Student: The target is the group 1 truncated hemoglobin GlbN from Mycobacterium tuberculosis.

Target sequence: MGLLSRLRKREPISIYDKIGGHEAIEVVVEDFYVRVLADDQLSAFFSGTNMSRLKGKQVEFFAAALGGPEPYTGAPMKQVHQGRGITMHHFSLVAGHLADALTAAGVPSETITEILGVIAPLAVDVTSGESTTAPV

Starting minibinder: SSEAARRFMEAVEFIMRVLERKYPGAEGSEPFLFLLGLYLLGPVFIAAASKDEEERERIARRMIELAFNEFKEYLSEEEKEELRRRFLQ

Predicted complex (target, then binder):
């Protein structure tokens, strides 16, 4: 039995390896933030943020959570400072960009619907923009 | 099907609310923006990781532990105990 056959048949692989490792995580995170930063209603919230550090720490976080070999250093974030107030309307815009990134990545529409369904109670409250928390 | 994702999202939201209470206007700060990304992206990776709910729960618990360790310096002892009780049992 060849080495490659053994990897396919018997060796356990991490969830990280199953989904495509570091590059797969990075692609999702990068595409999400490309869309968020291109949105004029959202980009200003990130203007003082080191985006390479933010994205890099998130990739490390998810890689570690999924069993990847990369260390999650957990280096302290900057102190919390008074920033611009992100509203729940902005949250709904960000959720929309997530949906678009998942579509672009080829995630099946029913899986996207399931993911958004977990998020939707908050999104419904905020997607109305200037309306109240009442259901549509 | 997404009970694991919901538990993770609730744990992150708990931390986000602590930051908002202690630091008015925190919603634009880097720590808050990091948490918002976890909140939105975490369910994606939980769903992608497995169709097995037990495995999804283990991954969600791992994510909560990592988030807790990253942000515990912002939490009082009471808040740490509440987070552990609600999300890390």
């Amino acid at each position: 039995m060849g080495l490659l056959s053994r990897l396919r048949k018997r060796e356990p692989i991490s969830i990280y390896d199953k989904i495509g490792g570091h590059e797969a995580i990075e692609v999702v995170v990068e595409d999400f933030y490309v869309r968020v930063l291109a949105d004029d209603q959202l980009s200003a919230f990130f203007s003082g943020t080191n985006m390479s550090r933010l994205k890099g720490k998130q990739v490390e976080f998810f890689a570690a959570a999924l069993g990847g070999p990369e260390p999650y250093t957990g280096a302290p974030m900057k102190q919390v400072h008074q920033g611009r107030g992100i509203t729940m309307h902005h949250f709904s815009l960000v959720a929309g960009h997530l949906a678009d990134a998942l579509t672009a990545a080829g995630v099946p529409s029913e899986t996207i619907t399931e993911i958004l369904g977990v998020i939707a109670p908050l999104a419904v409250d905020v997607t109305s923009g200037e309306s109240t928390t009442a259901p549509v | 099907s997404s009970e694991a994702a919901r538990r993770f999202m609730e744990a992150v939201e708990f931390i986000m609310r602590v930051l908002e209470r202690k630091y008015p206007g925190a919603e634009g700060s880097e720590p808050f923006l990091f948490l918002l990304g976890l909140y939105l992206l975490g369910p994606v990776f939980i769903a992608a990781a497995s169709k097995d709910e037990e495995e999804r729960e283990r991954i969600a618990r791992r994510m909560i532990e990592l988030a807790f360790n990253e942000f515990k310096e912002y939490l009082s002892e009471e808040e740490k105990e509440e987070l552990r009780r609600r999300f890390l049992q």

Tutor: Every structure and outcome here reflects a computed view of the interface rather than a laboratory measurement.

Student: In binder helix 3, Ile59 touches target Ile15 and Leu66. Is isoleucine 59 to methionine favourable or unfavourable for binding?

Tutor: Slightly unfavourable in the prediction, so the parent stays. Methionine keeps both partners and adds target Ala65. The more rigid isoleucine may fit this hydrophobic patch better.

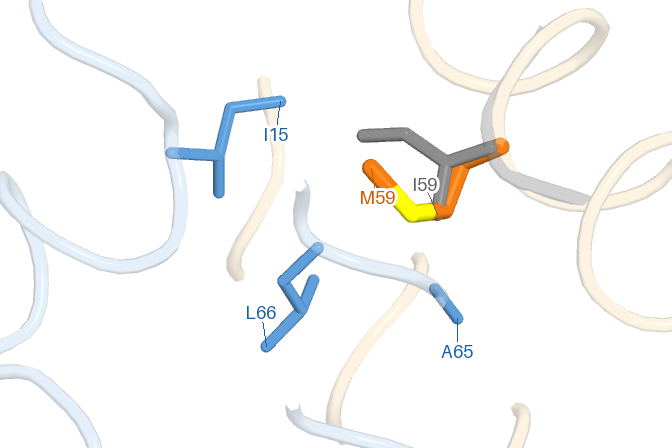
Isoleucine 59 (gray) to methionine (orange), with target Ile15, Ala65 and Leu66 in blue. Dashes in these pictures mark polar contacts in a single prediction; the discussion ignores those that don't recur across predictions.

Student: In helix 2, Pro31 touches target Met77, Lys78 and Val80, while binder Leu40 meets target Phe91, Val94 and Ile119. Is proline 31 to glutamate with leucine 40 to proline favourable?

Tutor: The pair is predicted to be neutral and is not kept. Glu31 retains target Met77 and hydrogen bonds to the Lys78 and Gln79 backbone, while Pro40 retains only target Val94. Gains and losses may cancel.

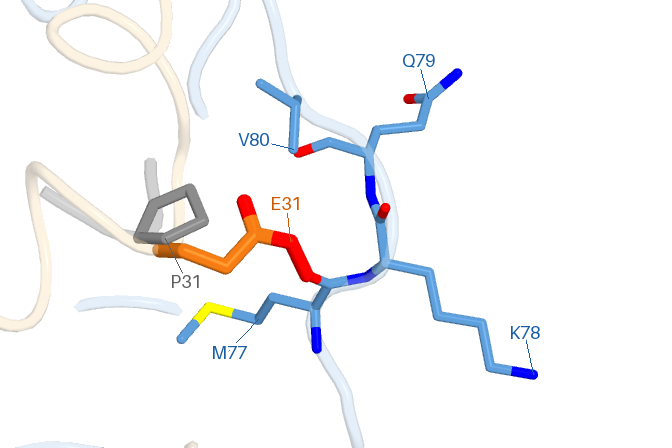
Proline 31 to glutamate, with target Met77, Lys78, Gln79 and Val80.

Student: The binder's terminal Ser1 has no consistent target contact. Would serine 1 to methionine raise or lower binding?

Tutor: Lower it, by prediction, so serine stays. Methionine reaches target Gly117 and Val118, and its backbone hydrogen bonds to Glu114. However, binder Val44 and Ala47 lose target Leu98 and Ile115 respectively, which may matter more.

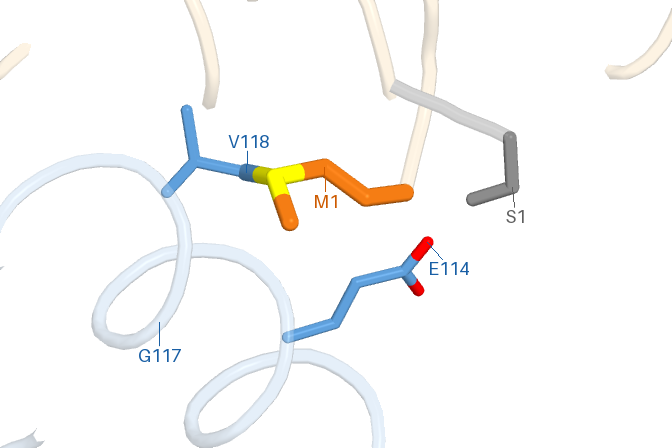
Serine 1 to methionine, with target Glu114, Gly117 and Val118.

Student: Gly25, in a binder loop, shares a backbone hydrogen bond with target Gly83. Is glycine 25 to leucine an improvement?

Tutor: No, predicted binding is neither better nor worse, and the parent stands. Leucine loses that bond and only grazes target Val80, Gly83 and Arg84. New contacts from binder helix 1 may compensate.

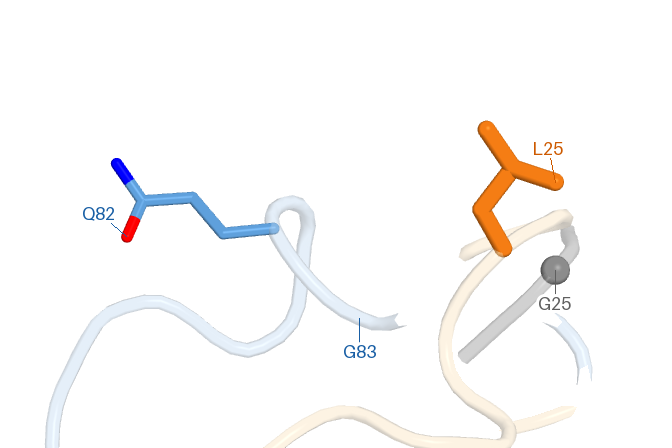
Glycine 25 to leucine, with target Gln82 and Gly83.

Student: Met63 in helix 3 rests against target Phe61, Phe62 and Ala65. Is methionine 63 to phenylalanine favourable or unfavourable?

Tutor: Neither; it is modelled as neutral, so methionine remains. The ring adds target Leu66, but three binder neighbours lose contacts, suggesting that extra bulk merely redistributes the packing.

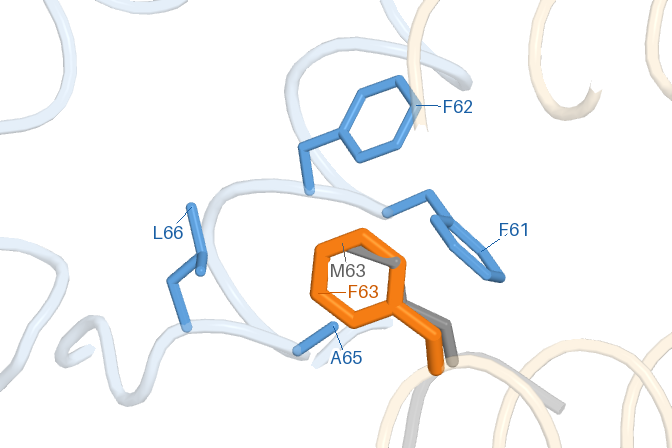
Methionine 63 to phenylalanine, with target Phe61, Phe62, Ala65 and Leu66.

Student: Arg17 in helix 1 has no regular target partner, and Tyr39 in helix 2 touches target Phe91 and Leu122. Is arginine 17 to glutamate with tyrosine 39 to phenylalanine a favourable change?

Tutor: Yes, it is predicted to be favourable, and this design becomes the parent. Glu17 makes no lasting contact either, while Phe39 keeps both partners and adds target Val126. Removing the hydroxyl plausibly suits these nonpolar surroundings, though neither substitution can be credited separately.

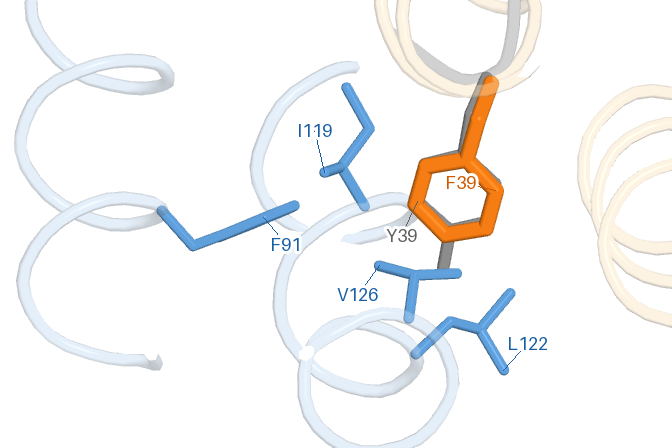
Tyrosine 39 to phenylalanine, with target Phe91, Ile119, Leu122 and Val126.

Student: Met9 in helix 1 lies against target Val118, Ile119 and Leu122. Relative to the new parent, would methionine 9 to alanine raise or lower binding?

Tutor: It is expected to raise it, and alanine is carried forward. It only brushes Val118 and Leu122, but binder Ala5, Glu10 and Phe39 gain target Val118, Leu122 and Ile119 respectively. A smaller side chain may let its neighbours settle closer.

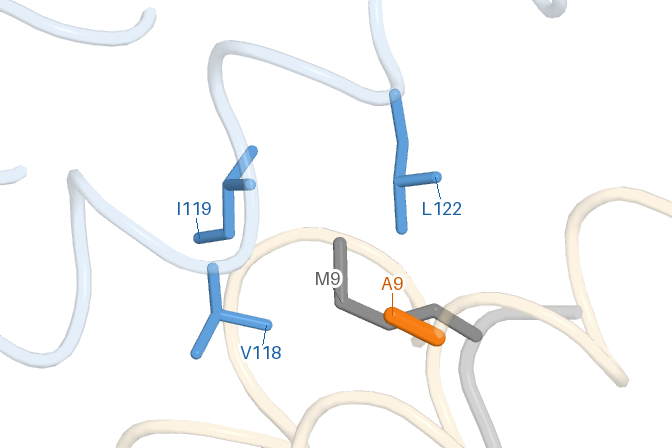
Methionine 9 to alanine, with target Val118, Ile119 and Leu122.

Student: Leu40 in helix 2 now touches target Phe91 and Val94. Does leucine 40 to isoleucine improve binding?

Tutor: No, computed binding is about the same, so leucine stays. Isoleucine keeps both and adds target Phe32 and Leu98. Either isomer seems to fill this hydrophobic site adequately.

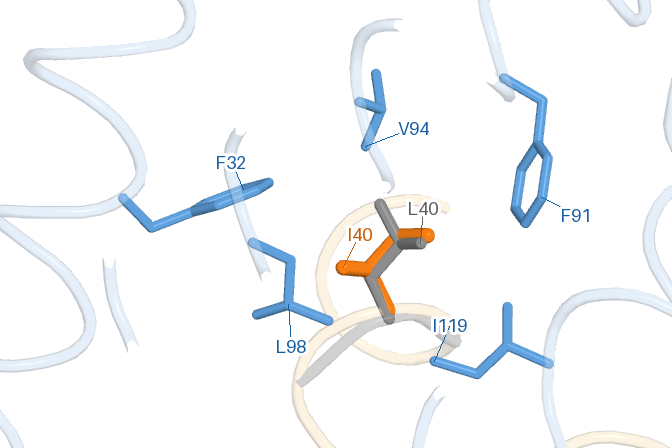
Leucine 40 to isoleucine, with target Phe32, Phe91, Val94, Leu98 and Ile119.

Student: Glu70 in helix 3 forms a salt bridge with target Lys57 and a hydrogen bond with Tyr72. Is glutamate 70 to arginine, together with leucine 40 to isoleucine, favourable or unfavourable?

Tutor: Unfavourable, as modelled, and neither is kept. Ile40 makes the same contacts as before. Arg70 still bonds to target Tyr72 but puts positive charge beside Lys57. Since isoleucine alone looks neutral, exchanging attraction for repulsion is the likely cause.

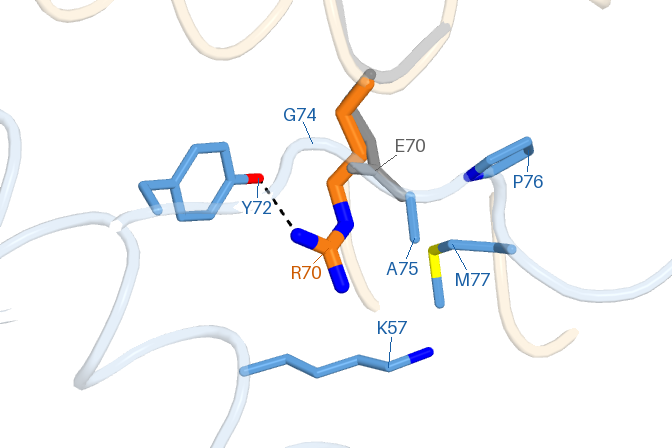
Glutamate 70 to arginine, with target residues including Lys57 and Tyr72.

Student: Glu20 in helix 1 just skims target Val126. Is glutamate 20 to arginine favourable?

Tutor: Yes, slightly, in the prediction, and this becomes the parent. Arginine hydrogen bonds to the backbone of target Asp125. Positive charge may also suit that acidic neighbourhood, which includes binder Glu13.

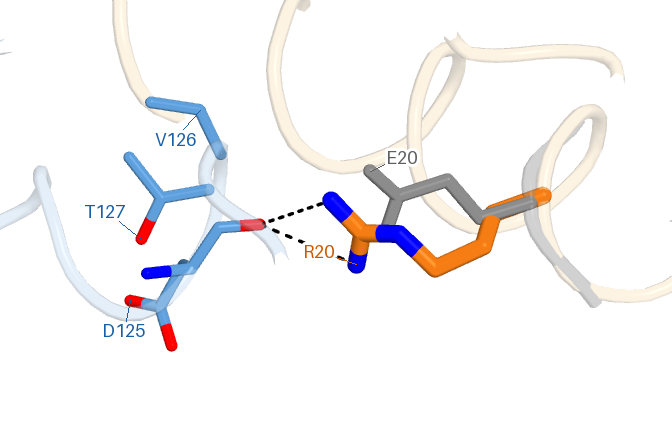
Glutamate 20 to arginine, with target Asp125, Val126 and Thr127.

Student: Glu73 in helix 3 has no persistent target contact. Would glutamate 73 to tryptophan raise or lower binding?

Tutor: Neither; predicted binding is essentially unchanged, and the parent stays. Tryptophan finds no stable partner either, so this position probably lies outside the interface.

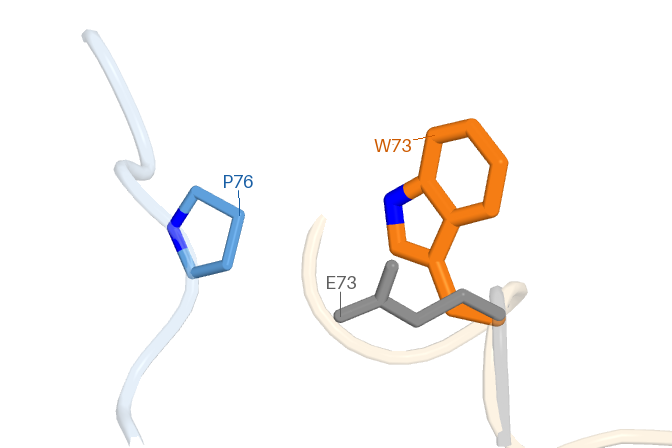
Glutamate 73 to tryptophan, with target Pro76.

Student: Phe39 in helix 2 touches target Phe91, Ile119, Leu122 and Val126. Is phenylalanine 39 to leucine an improvement?

Tutor: No, it is modelled as roughly equal, so phenylalanine remains. Leucine holds only Ile119 and Leu122, suggesting that nonpolar character matters more here than an aromatic ring.

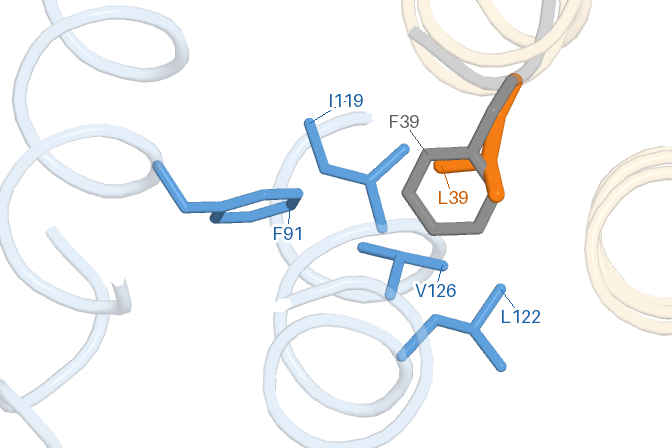
Phenylalanine 39 to leucine, with target Phe91, Ile119, Leu122 and Val126.

Student: Ser29, in the loop before helix 2, touches target Val80. Is serine 29 to tyrosine favourable or unfavourable?

Tutor: The prediction is unfavourable, so serine stays. Tyrosine adds target Gln79, but binder Gly25 loses its bond to target Gly83, and binder Glu13 and Met16 leave target Val126. The bulky ring may displace the loop and helix 1.

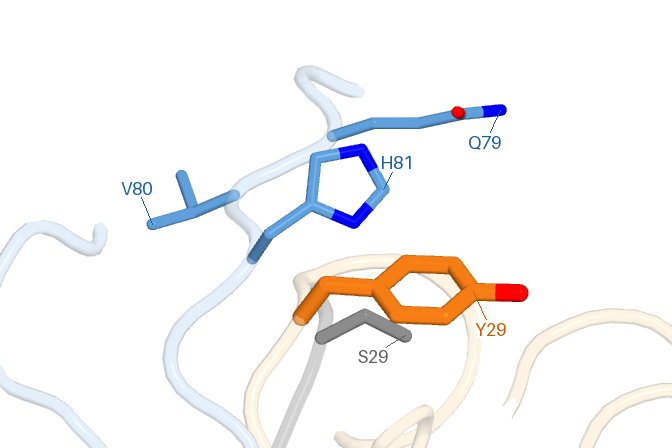
Serine 29 to tyrosine, with target Gln79, Val80 and His81.

Student: Leu66 in binder helix 3 meets target Phe61, Ala64, Ala65 and Tyr72. Is leucine 66 to isoleucine a favourable change?

Tutor: It is predicted to be neither favourable nor harmful, and is not kept. Isoleucine reaches the same partners, so the site appears to tolerate either branching pattern.

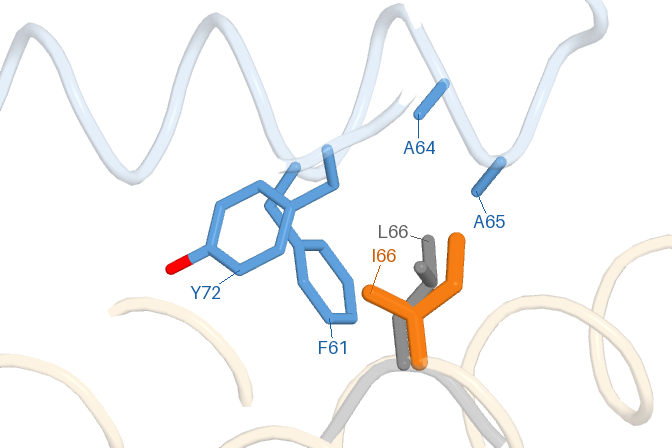
Leucine 66 to isoleucine, with target Phe61, Ala64, Ala65 and Tyr72.

Student: Binder Arg20 bonds to the backbone of target Asp125, and Phe45 in helix 2 sits among target Ile25, Val28, Val29, Phe62 and Leu66. Would arginine 20 to leucine with phenylalanine 45 to tyrosine raise or lower binding?

Tutor: The pair is expected to lower it, so the parent stands. Leu20 trades the hydrogen bond for contact with target Val126. Tyr45 bonds to the backbone of target Ile25 but loses Val28 and Val29. The lost arginine bond or a hydroxyl in an oily pocket could be responsible; this design cannot separate them.

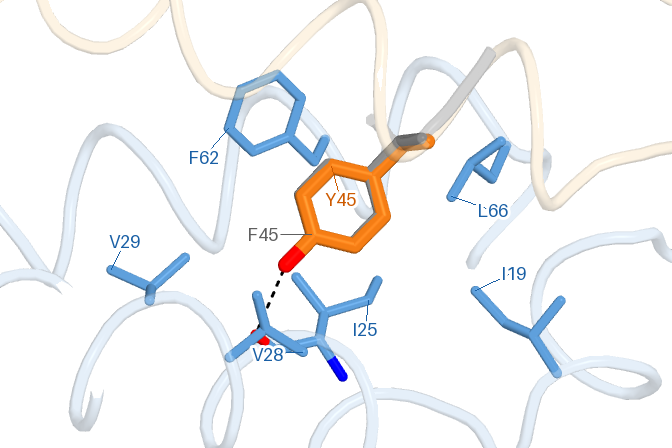
Phenylalanine 45 to tyrosine, with target Ile25, Val28, Val29, Phe62 and Leu66.

Student: Which design is best overall?

Tutor: The one combining methionine 9 to alanine, arginine 17 to glutamate, glutamate 20 to arginine and tyrosine 39 to phenylalanine. It is predicted to be far better than the start, with a confidently modelled interface.

Final sequence: SSEAARRFAEAVEFIMEVLRRKYPGAEGSEPFLFLLGLFLLGPVFIAAASKDEEERERIARRMIELAFNEFKEYLSEEEKEELRRRFLQ

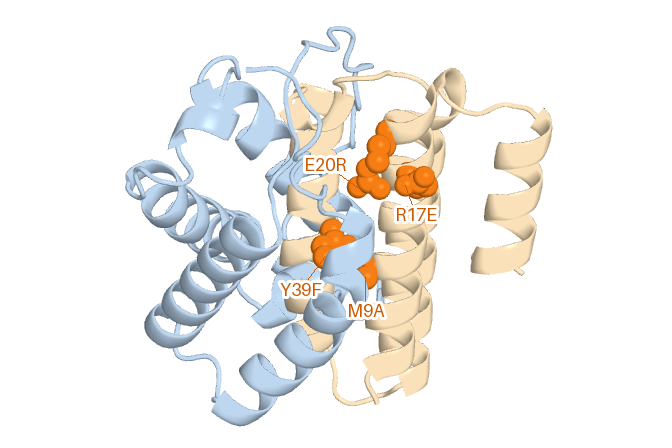
The final complex, with the target pale blue, the binder pale orange and substituted side chains as orange spheres.

Student: What does this target want from a binder?

Tutor: The predictions favour a hydrophobic helix 2 at the centre. Its Phe34, Leu38, Leu41 and Phe45 cover the region around target Phe61 and Phe62, while its Phe39, Leu40 and Val44 engage the surface including target Phe91, Leu98 and Leu122. Several of these are never varied, so their importance is inferred from contacts. Binder Ile59, Met63 and Leu66 add nonpolar support from helix 3.

On the binder, the predictions also favour a small residue at 9, phenylalanine or leucine at 39, glutamate at 70 facing target Lys57 and, slightly, arginine at 20. They disfavour arginine at 70, tyrosine at 29, methionine at 1 and, mildly, at 59, as well as Leu20 paired with Tyr45. Extra contacts at one position offer no assured gain, especially when others lose theirs.